# Engineering a nanobody against a photolyase/cryptochrome domain

The target was a photolyase/cryptochrome alpha/beta domain-containing protein from Protostomia, and the binder was a nanobody of 124 residues.

Target sequence: MSAGTITCRRNKKMTKRSIHWFRKGLRLHDNPALLAACENAVDVKPIFILDPWFASNARVGVNRWRFLLQTLQNLDQSLKKYNSRLHVVRGTPGEVFPELFKQWETTHLTFELDIEPYAKVRDAAVKALSEKSGVEVMTFVSNTLYDTEK

Starting nanobody: QVQLVESGGGLVQAGDSLRLACAASGITISKYYIGWFRQAPGKEREYIARIDKYDDTTYYADSVKGRYTISRDNAKNTAYLQMNSLKPEDTANYYCAASKVVLIFSLGEFFSYWGQGTQVTVSS

The site centred on a target strand running from His87 to Gly91. Arg85 lay in the loop before it, and nearby helices contributed Pro52, Asp76 and a partly acidic, partly hydrophobic surface formed by Glu95, Val96, Glu99, Leu100 and Gln103. Residues are numbered sequentially along each chain, without an antibody numbering scheme.

All structures and changes in binding came from computation, with none measured by experiment. Each candidate was made from, and compared with, the best design so far, called the template.

1. The first candidate combined Asp52Trp and Lys53Tyr in the binder's CDR2 loop with Leu103Tyr in CDR3. The original residues had no assignable contacts, because the starting nanobody could not be placed reliably on the target. The candidate ranked lower. Its placement was also uncertain, leaving no structural explanation for the result.

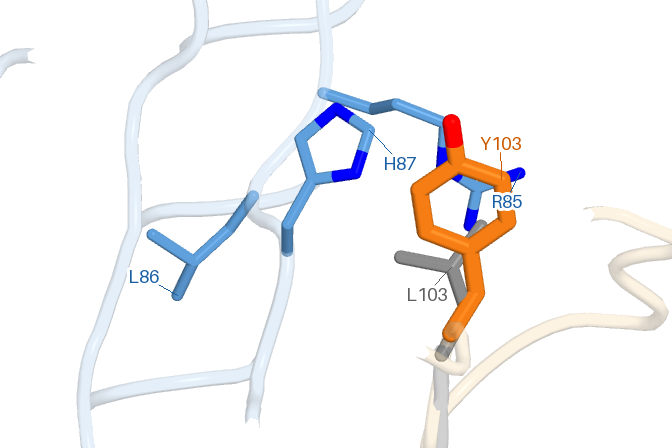
Leu103Tyr near target Arg85, Leu86 and His87, with the old binder laid onto the new pose, the old side chain in gray, the new one in orange and target residues in blue. In every panel, a dashed line is a polar contact in that particular model; the text counts only contacts that most of the models share.

2. Val101Leu lengthened a CDR3 side chain whose contacts were likewise unknown. Predicted binding was essentially unchanged, and the starting design remained the template. The leucine was modelled against target Val89, Val96, Glu99 and Leu100, a largely hydrophobic setting, although these contacts brought no clear advantage.

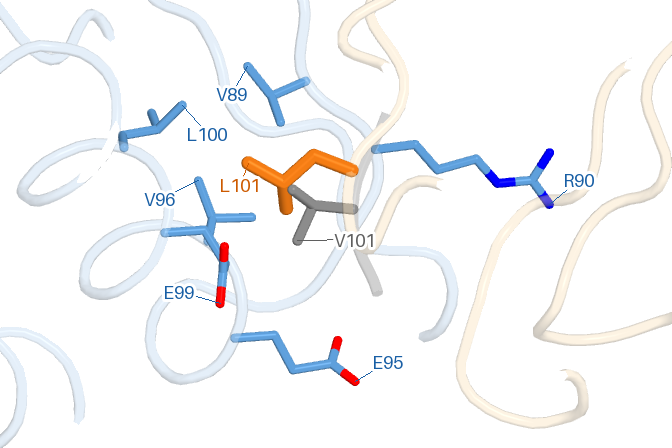
Val101Leu among target Val89, Glu95, Val96, Glu99 and Leu100.

3. Lys53Arg in CDR2 was joined by Ile104Leu and Phe110Ile in CDR3, again at positions without known contacts. This candidate ranked higher and became the template. Arg53 formed a salt bridge with target Glu95, and Ile110 rested against target Leu100 and Gln103. Leu104 lay against target Val88 and Arg90 and made a backbone hydrogen bond with Val88. Charge pairing and a better fit along the strand may both have helped, but no substitution could be credited alone.

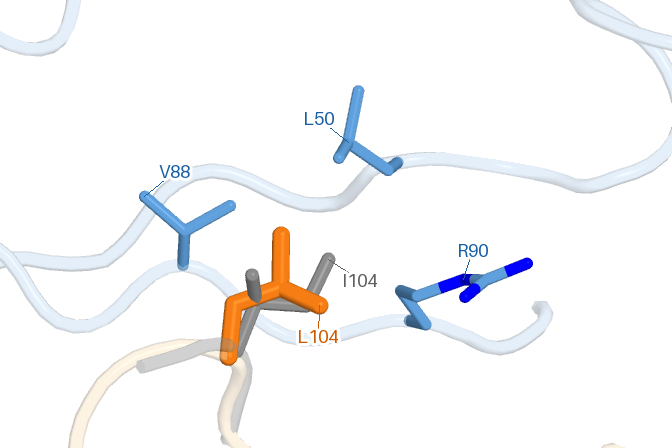
Ile104Leu beside target Leu50, Val88 and Arg90.

4. Val102Pro replaced a CDR3 residue whose backbone was hydrogen-bonded to that of target Arg90. Predicted binding was much weaker, and the binder no longer had a well-defined position. Proline lacks an amide hydrogen and restricts the backbone, so it probably disrupted pairing with the target strand.

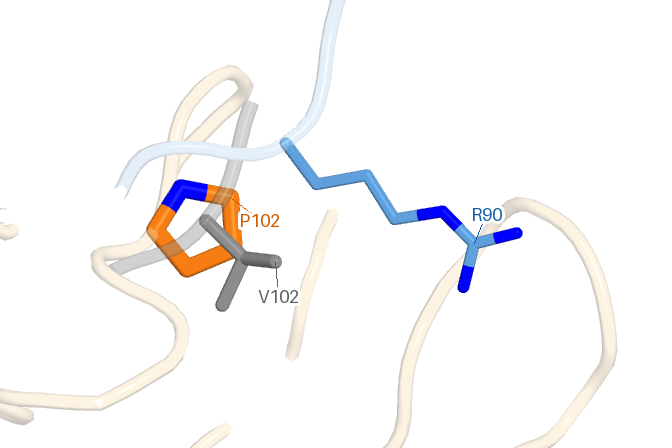
Val102Pro beside target Arg90.

5. Arg53Pro, Val101Ile and Leu104Ile were introduced together. In the template, Arg53 paired with target Glu95, Val101 touched target Val89, Glu95, Val96 and Glu99, and Leu104 lay along the strand. The combination was predicted to be deleterious and gave no dependable model of the complex. Removal of the salt bridge was one plausible cause, and altered side-chain shapes in CDR3 were another.

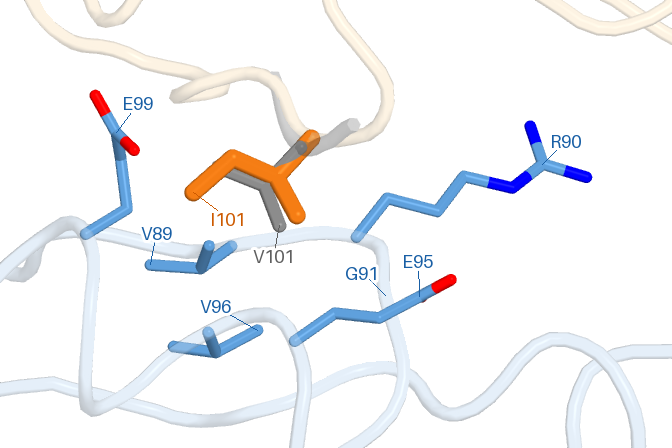
Val101Ile among target Val89, Glu95, Val96 and Glu99.

6. Ser106Pro changed a CDR3 residue that only grazed target Arg85. Predicted binding was greatly improved, and the substitution was carried forward. Pro106 sat against target Arg85 and His87, while the adjacent Phe105 gained contact with target Asp76 and a backbone hydrogen bond with target Val88. Here the rigid ring may have held the loop in a shape suited to strand pairing. Unlike Val102, the serine had no backbone bond to the target to lose.

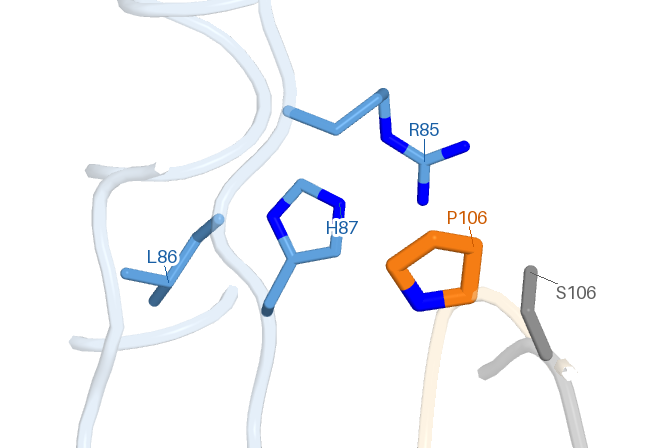
Ser106Pro beside target Arg85, Leu86 and His87.

7. Val101Leu was tried again in the new template, where the valine touched target Glu95, Val96 and Glu99. The candidate ranked far lower and could not be positioned with confidence. A substitution that had been neutral in the starting design thus depended on its background. Once the loop was seated along the strand, there may have been too little room for a longer side chain.

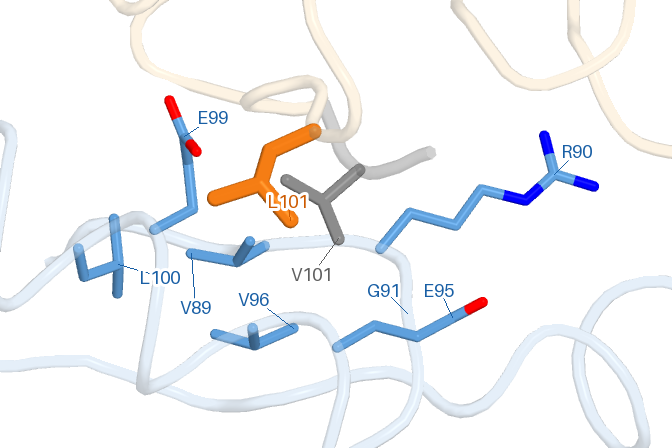
Val101Leu among target Val89, Arg90, Glu95, Val96, Glu99 and Leu100.

8. Ser112Leu replaced a CDR3 serine that was hydrogen-bonded to target Glu99. Predicted binding was reduced. The leucine made only glancing contact with Glu99, although binder Ile110 gained packing against target Leu100. A hydrocarbon side chain was probably a poorer partner for the carboxylate than a hydroxyl.

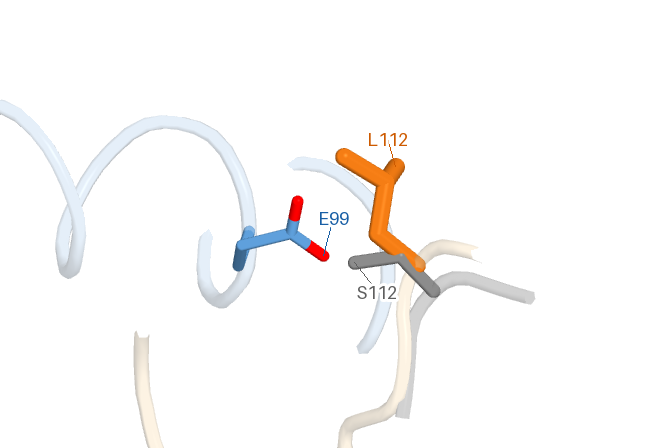
Ser112Leu beside target Glu99.

9. Tyr54Gln in CDR2 accompanied Lys100Arg and Val102Arg in CDR3. The original residues contacted target Pro52, Glu95 and the Arg90 backbone, respectively. The candidate ranked lower. Arg100 formed a salt bridge with Glu95, but Gln54 found no lasting partner. Arg102 kept the backbone bond while bringing a positive charge close to Arg90, against which binder Tyr33 no longer packed. Repulsion and lost aromatic contacts may have outweighed the new charge pair.

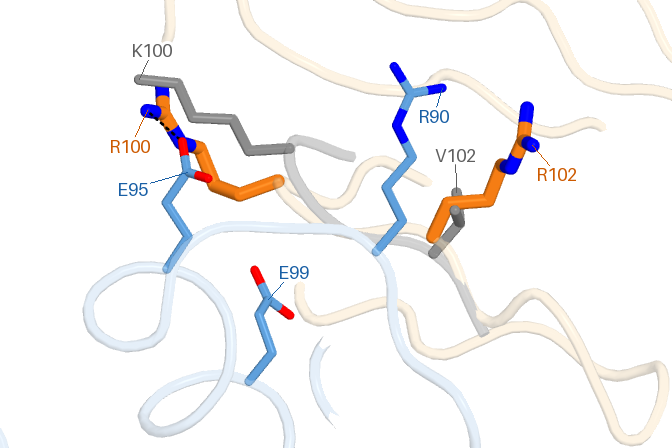
Val102Arg and Lys100Arg near target Arg90, Glu95 and Glu99.

10. Ile110Thr altered a CDR3 residue in light contact with target Glu99, Leu100 and Gln103. The substitution was predicted to be deleterious. Threonine kept the same marginal contacts, while binder Phe105 lost its packing against target Asp76. The local contacts did not explain the result, though the loop may have shifted.

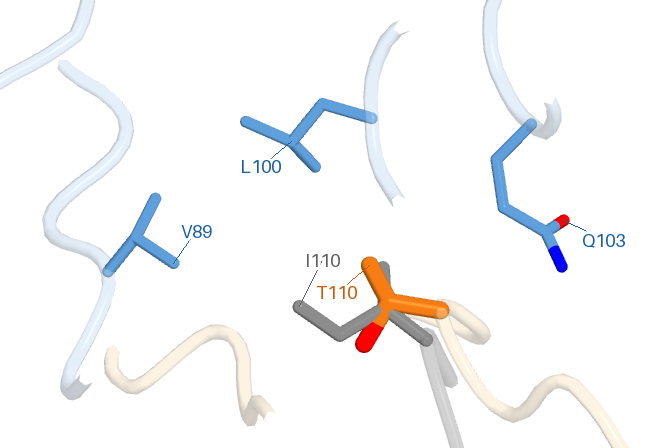
Ile110Thr near target Val89, Leu100 and Gln103.

11. Arg53Glu, Val101Ile and Leu104Tyr changed the residues that met, respectively, target Glu95, the helical surface around Val96, and the strand at Val88 and Arg90. Predicted binding was sharply reduced, and no reliable arrangement of the complex emerged. Glu53 may have been repelled by Glu95, and the larger CDR3 side chains may have crowded the interface, but these effects could not be separated.

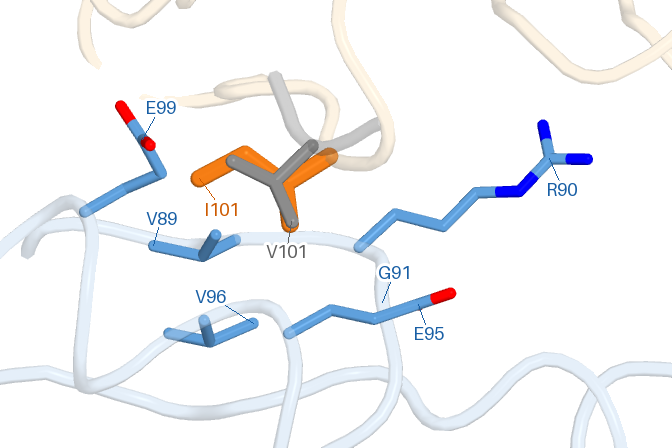
Val101Ile near target Val89, Arg90, Glu95, Val96 and Glu99.

12. Arg53Lys, Val102Ser and Pro106Glu replaced residues that contacted target Glu95, the Arg90 backbone, and Arg85 and His87, respectively. This candidate ranked far lower. Yet Lys53 kept the salt bridge, Ser102 kept the backbone bond, and Glu106 added a salt bridge with Arg85 and a hydrogen bond to His87. Other contacts shifted: binder Val101 and Leu103 gained packing against target Val89, whereas binder Tyr33, Lys100 and Leu103 each lost a packing partner. Loss of the proline's rigidity possibly cost more than the new polar contacts returned, although it was not tested alone.

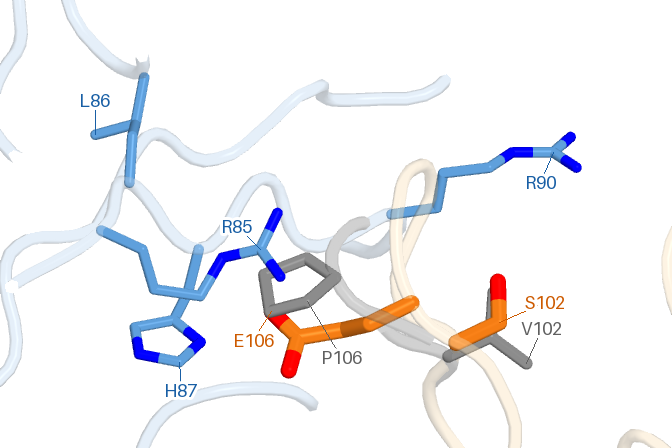
Pro106Glu and Val102Ser near target Arg85, Leu86, His87 and Arg90.

13. Val102Ala shortened the residue paired with the backbone of target Arg90. It was predicted to be neutral, and the template kept its valine. Alanine preserved the hydrogen bond, and binder Ile110 gained contact with target Leu100. Together with the proline result, this suggested that position 102 contributed mainly through its backbone.

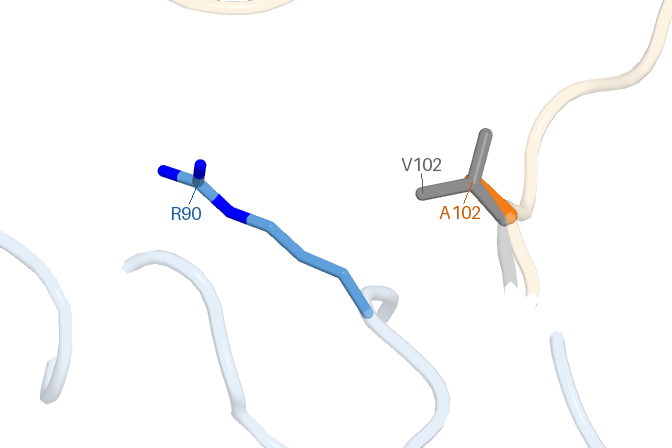
Val102Ala beside target Arg90.

14. Arg53Thr changed the CDR2 residue that formed a salt bridge with target Glu95. Predicted binding was weaker. Threonine made no persistent contact with the target, presumably being too short to reach Glu95 as well as uncharged. As a single substitution, it gave the clearest evidence that this charge pair mattered.

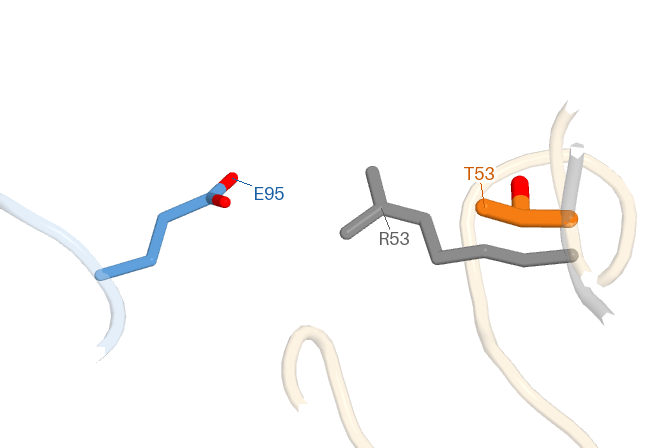
Arg53Thr near target Glu95.

15. Tyr33Phe removed the hydroxyl from a CDR1 residue that both lay against target Arg90 and was hydrogen-bonded to it. Predicted binding was much stronger, and this candidate became the template. Phe33 kept the packing without the hydrogen bond, while binder Asp55 gained a salt bridge with Arg90 and binder Tyr54 reached target Gly91. Removing the hydroxyl may have freed the arginine to engage a charged partner.

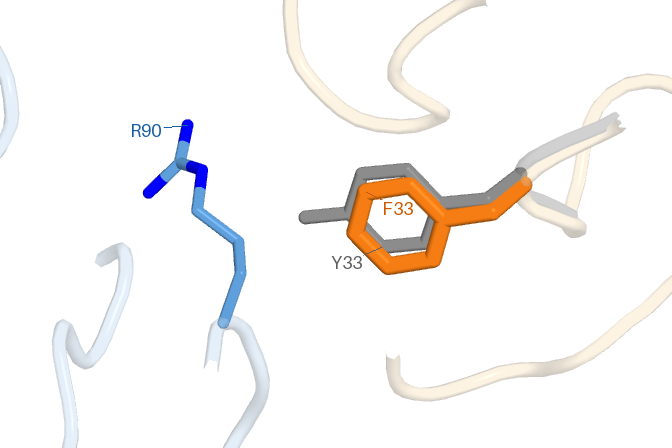
Tyr33Phe beside target Arg90.

16. Tyr54Thr replaced a CDR2 ring that lay across target Pro52, Arg90 and Gly91. The substitution was predicted to be strongly deleterious. Threonine made a hydrogen bond to Arg90, but the ring's packing and the salt bridge from binder Asp55 were lost. Binder Phe105 also exchanged packing with target Arg85 for Val88. The broad ring probably both covered this surface and helped to position CDR2.

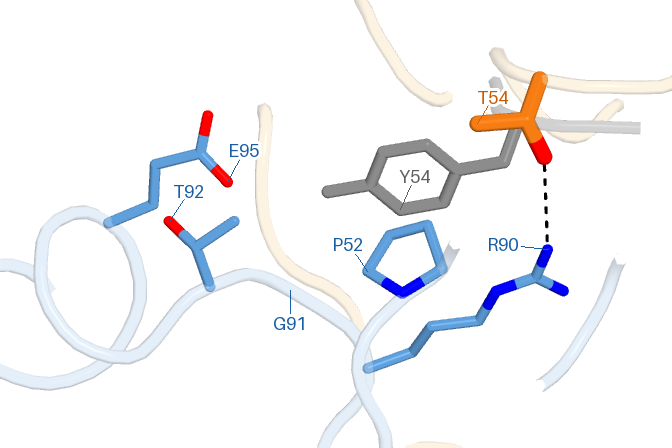
Tyr54Thr near target Pro52, Arg90, Gly91, Thr92 and Glu95.

The best design overall was candidate 15, which carried Tyr33Phe, Lys53Arg, Ile104Leu, Ser106Pro and Phe110Ile. It ranked far higher than the starting nanobody, and its interface was predicted with confidence.

Final nanobody: QVQLVESGGGLVQAGDSLRLACAASGITISKYFIGWFRQAPGKEREYIARIDRYDDTTYYADSVKGRYTISRDNAKNTAYLQMNSLKPEDTANYYCAASKVVLLFPLGEIFSYWGQGTQVTVSS

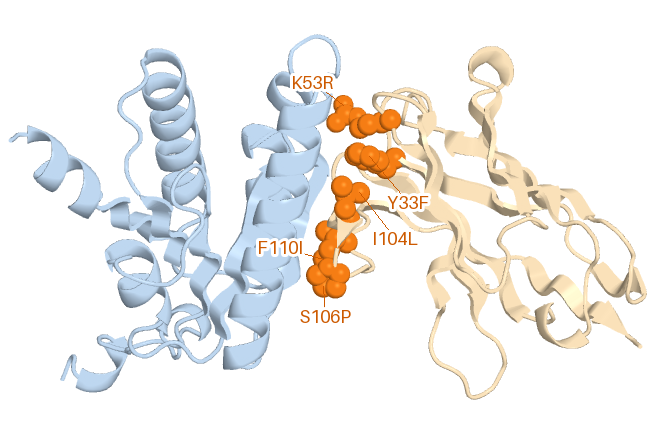
The whole final complex, with the target in pale blue, the binder in pale orange and the side chains that differ from the start as orange spheres.

The predictions favored a binder whose CDR3 paired with the target strand, through backbone bonds from Val102 to target Arg90 and from Leu104 and Phe105 to target Val88. Valine or alanine suited position 102, and proline suited position 106. Against the target helix, the preferred binder residues were a compact valine at 101, isoleucine over threonine at 110, and a hydrogen-bonding serine at 112.

The favored design also complemented two target charges. Arg90 was surrounded by the binder's aromatic Phe33 and Tyr54 and acidic Asp52 and Asp55, while Glu95 was met by its basic Arg53 and Lys100. Within this arrangement, the predictions argued against proline at 102, a larger side chain at 101, leucine at 112, a ring hydroxyl at 33, and loss of the charge at 53 or the ring at 54. Arginine at 102 and glutamate at 106 were also suspect, although each appeared only alongside other substitutions.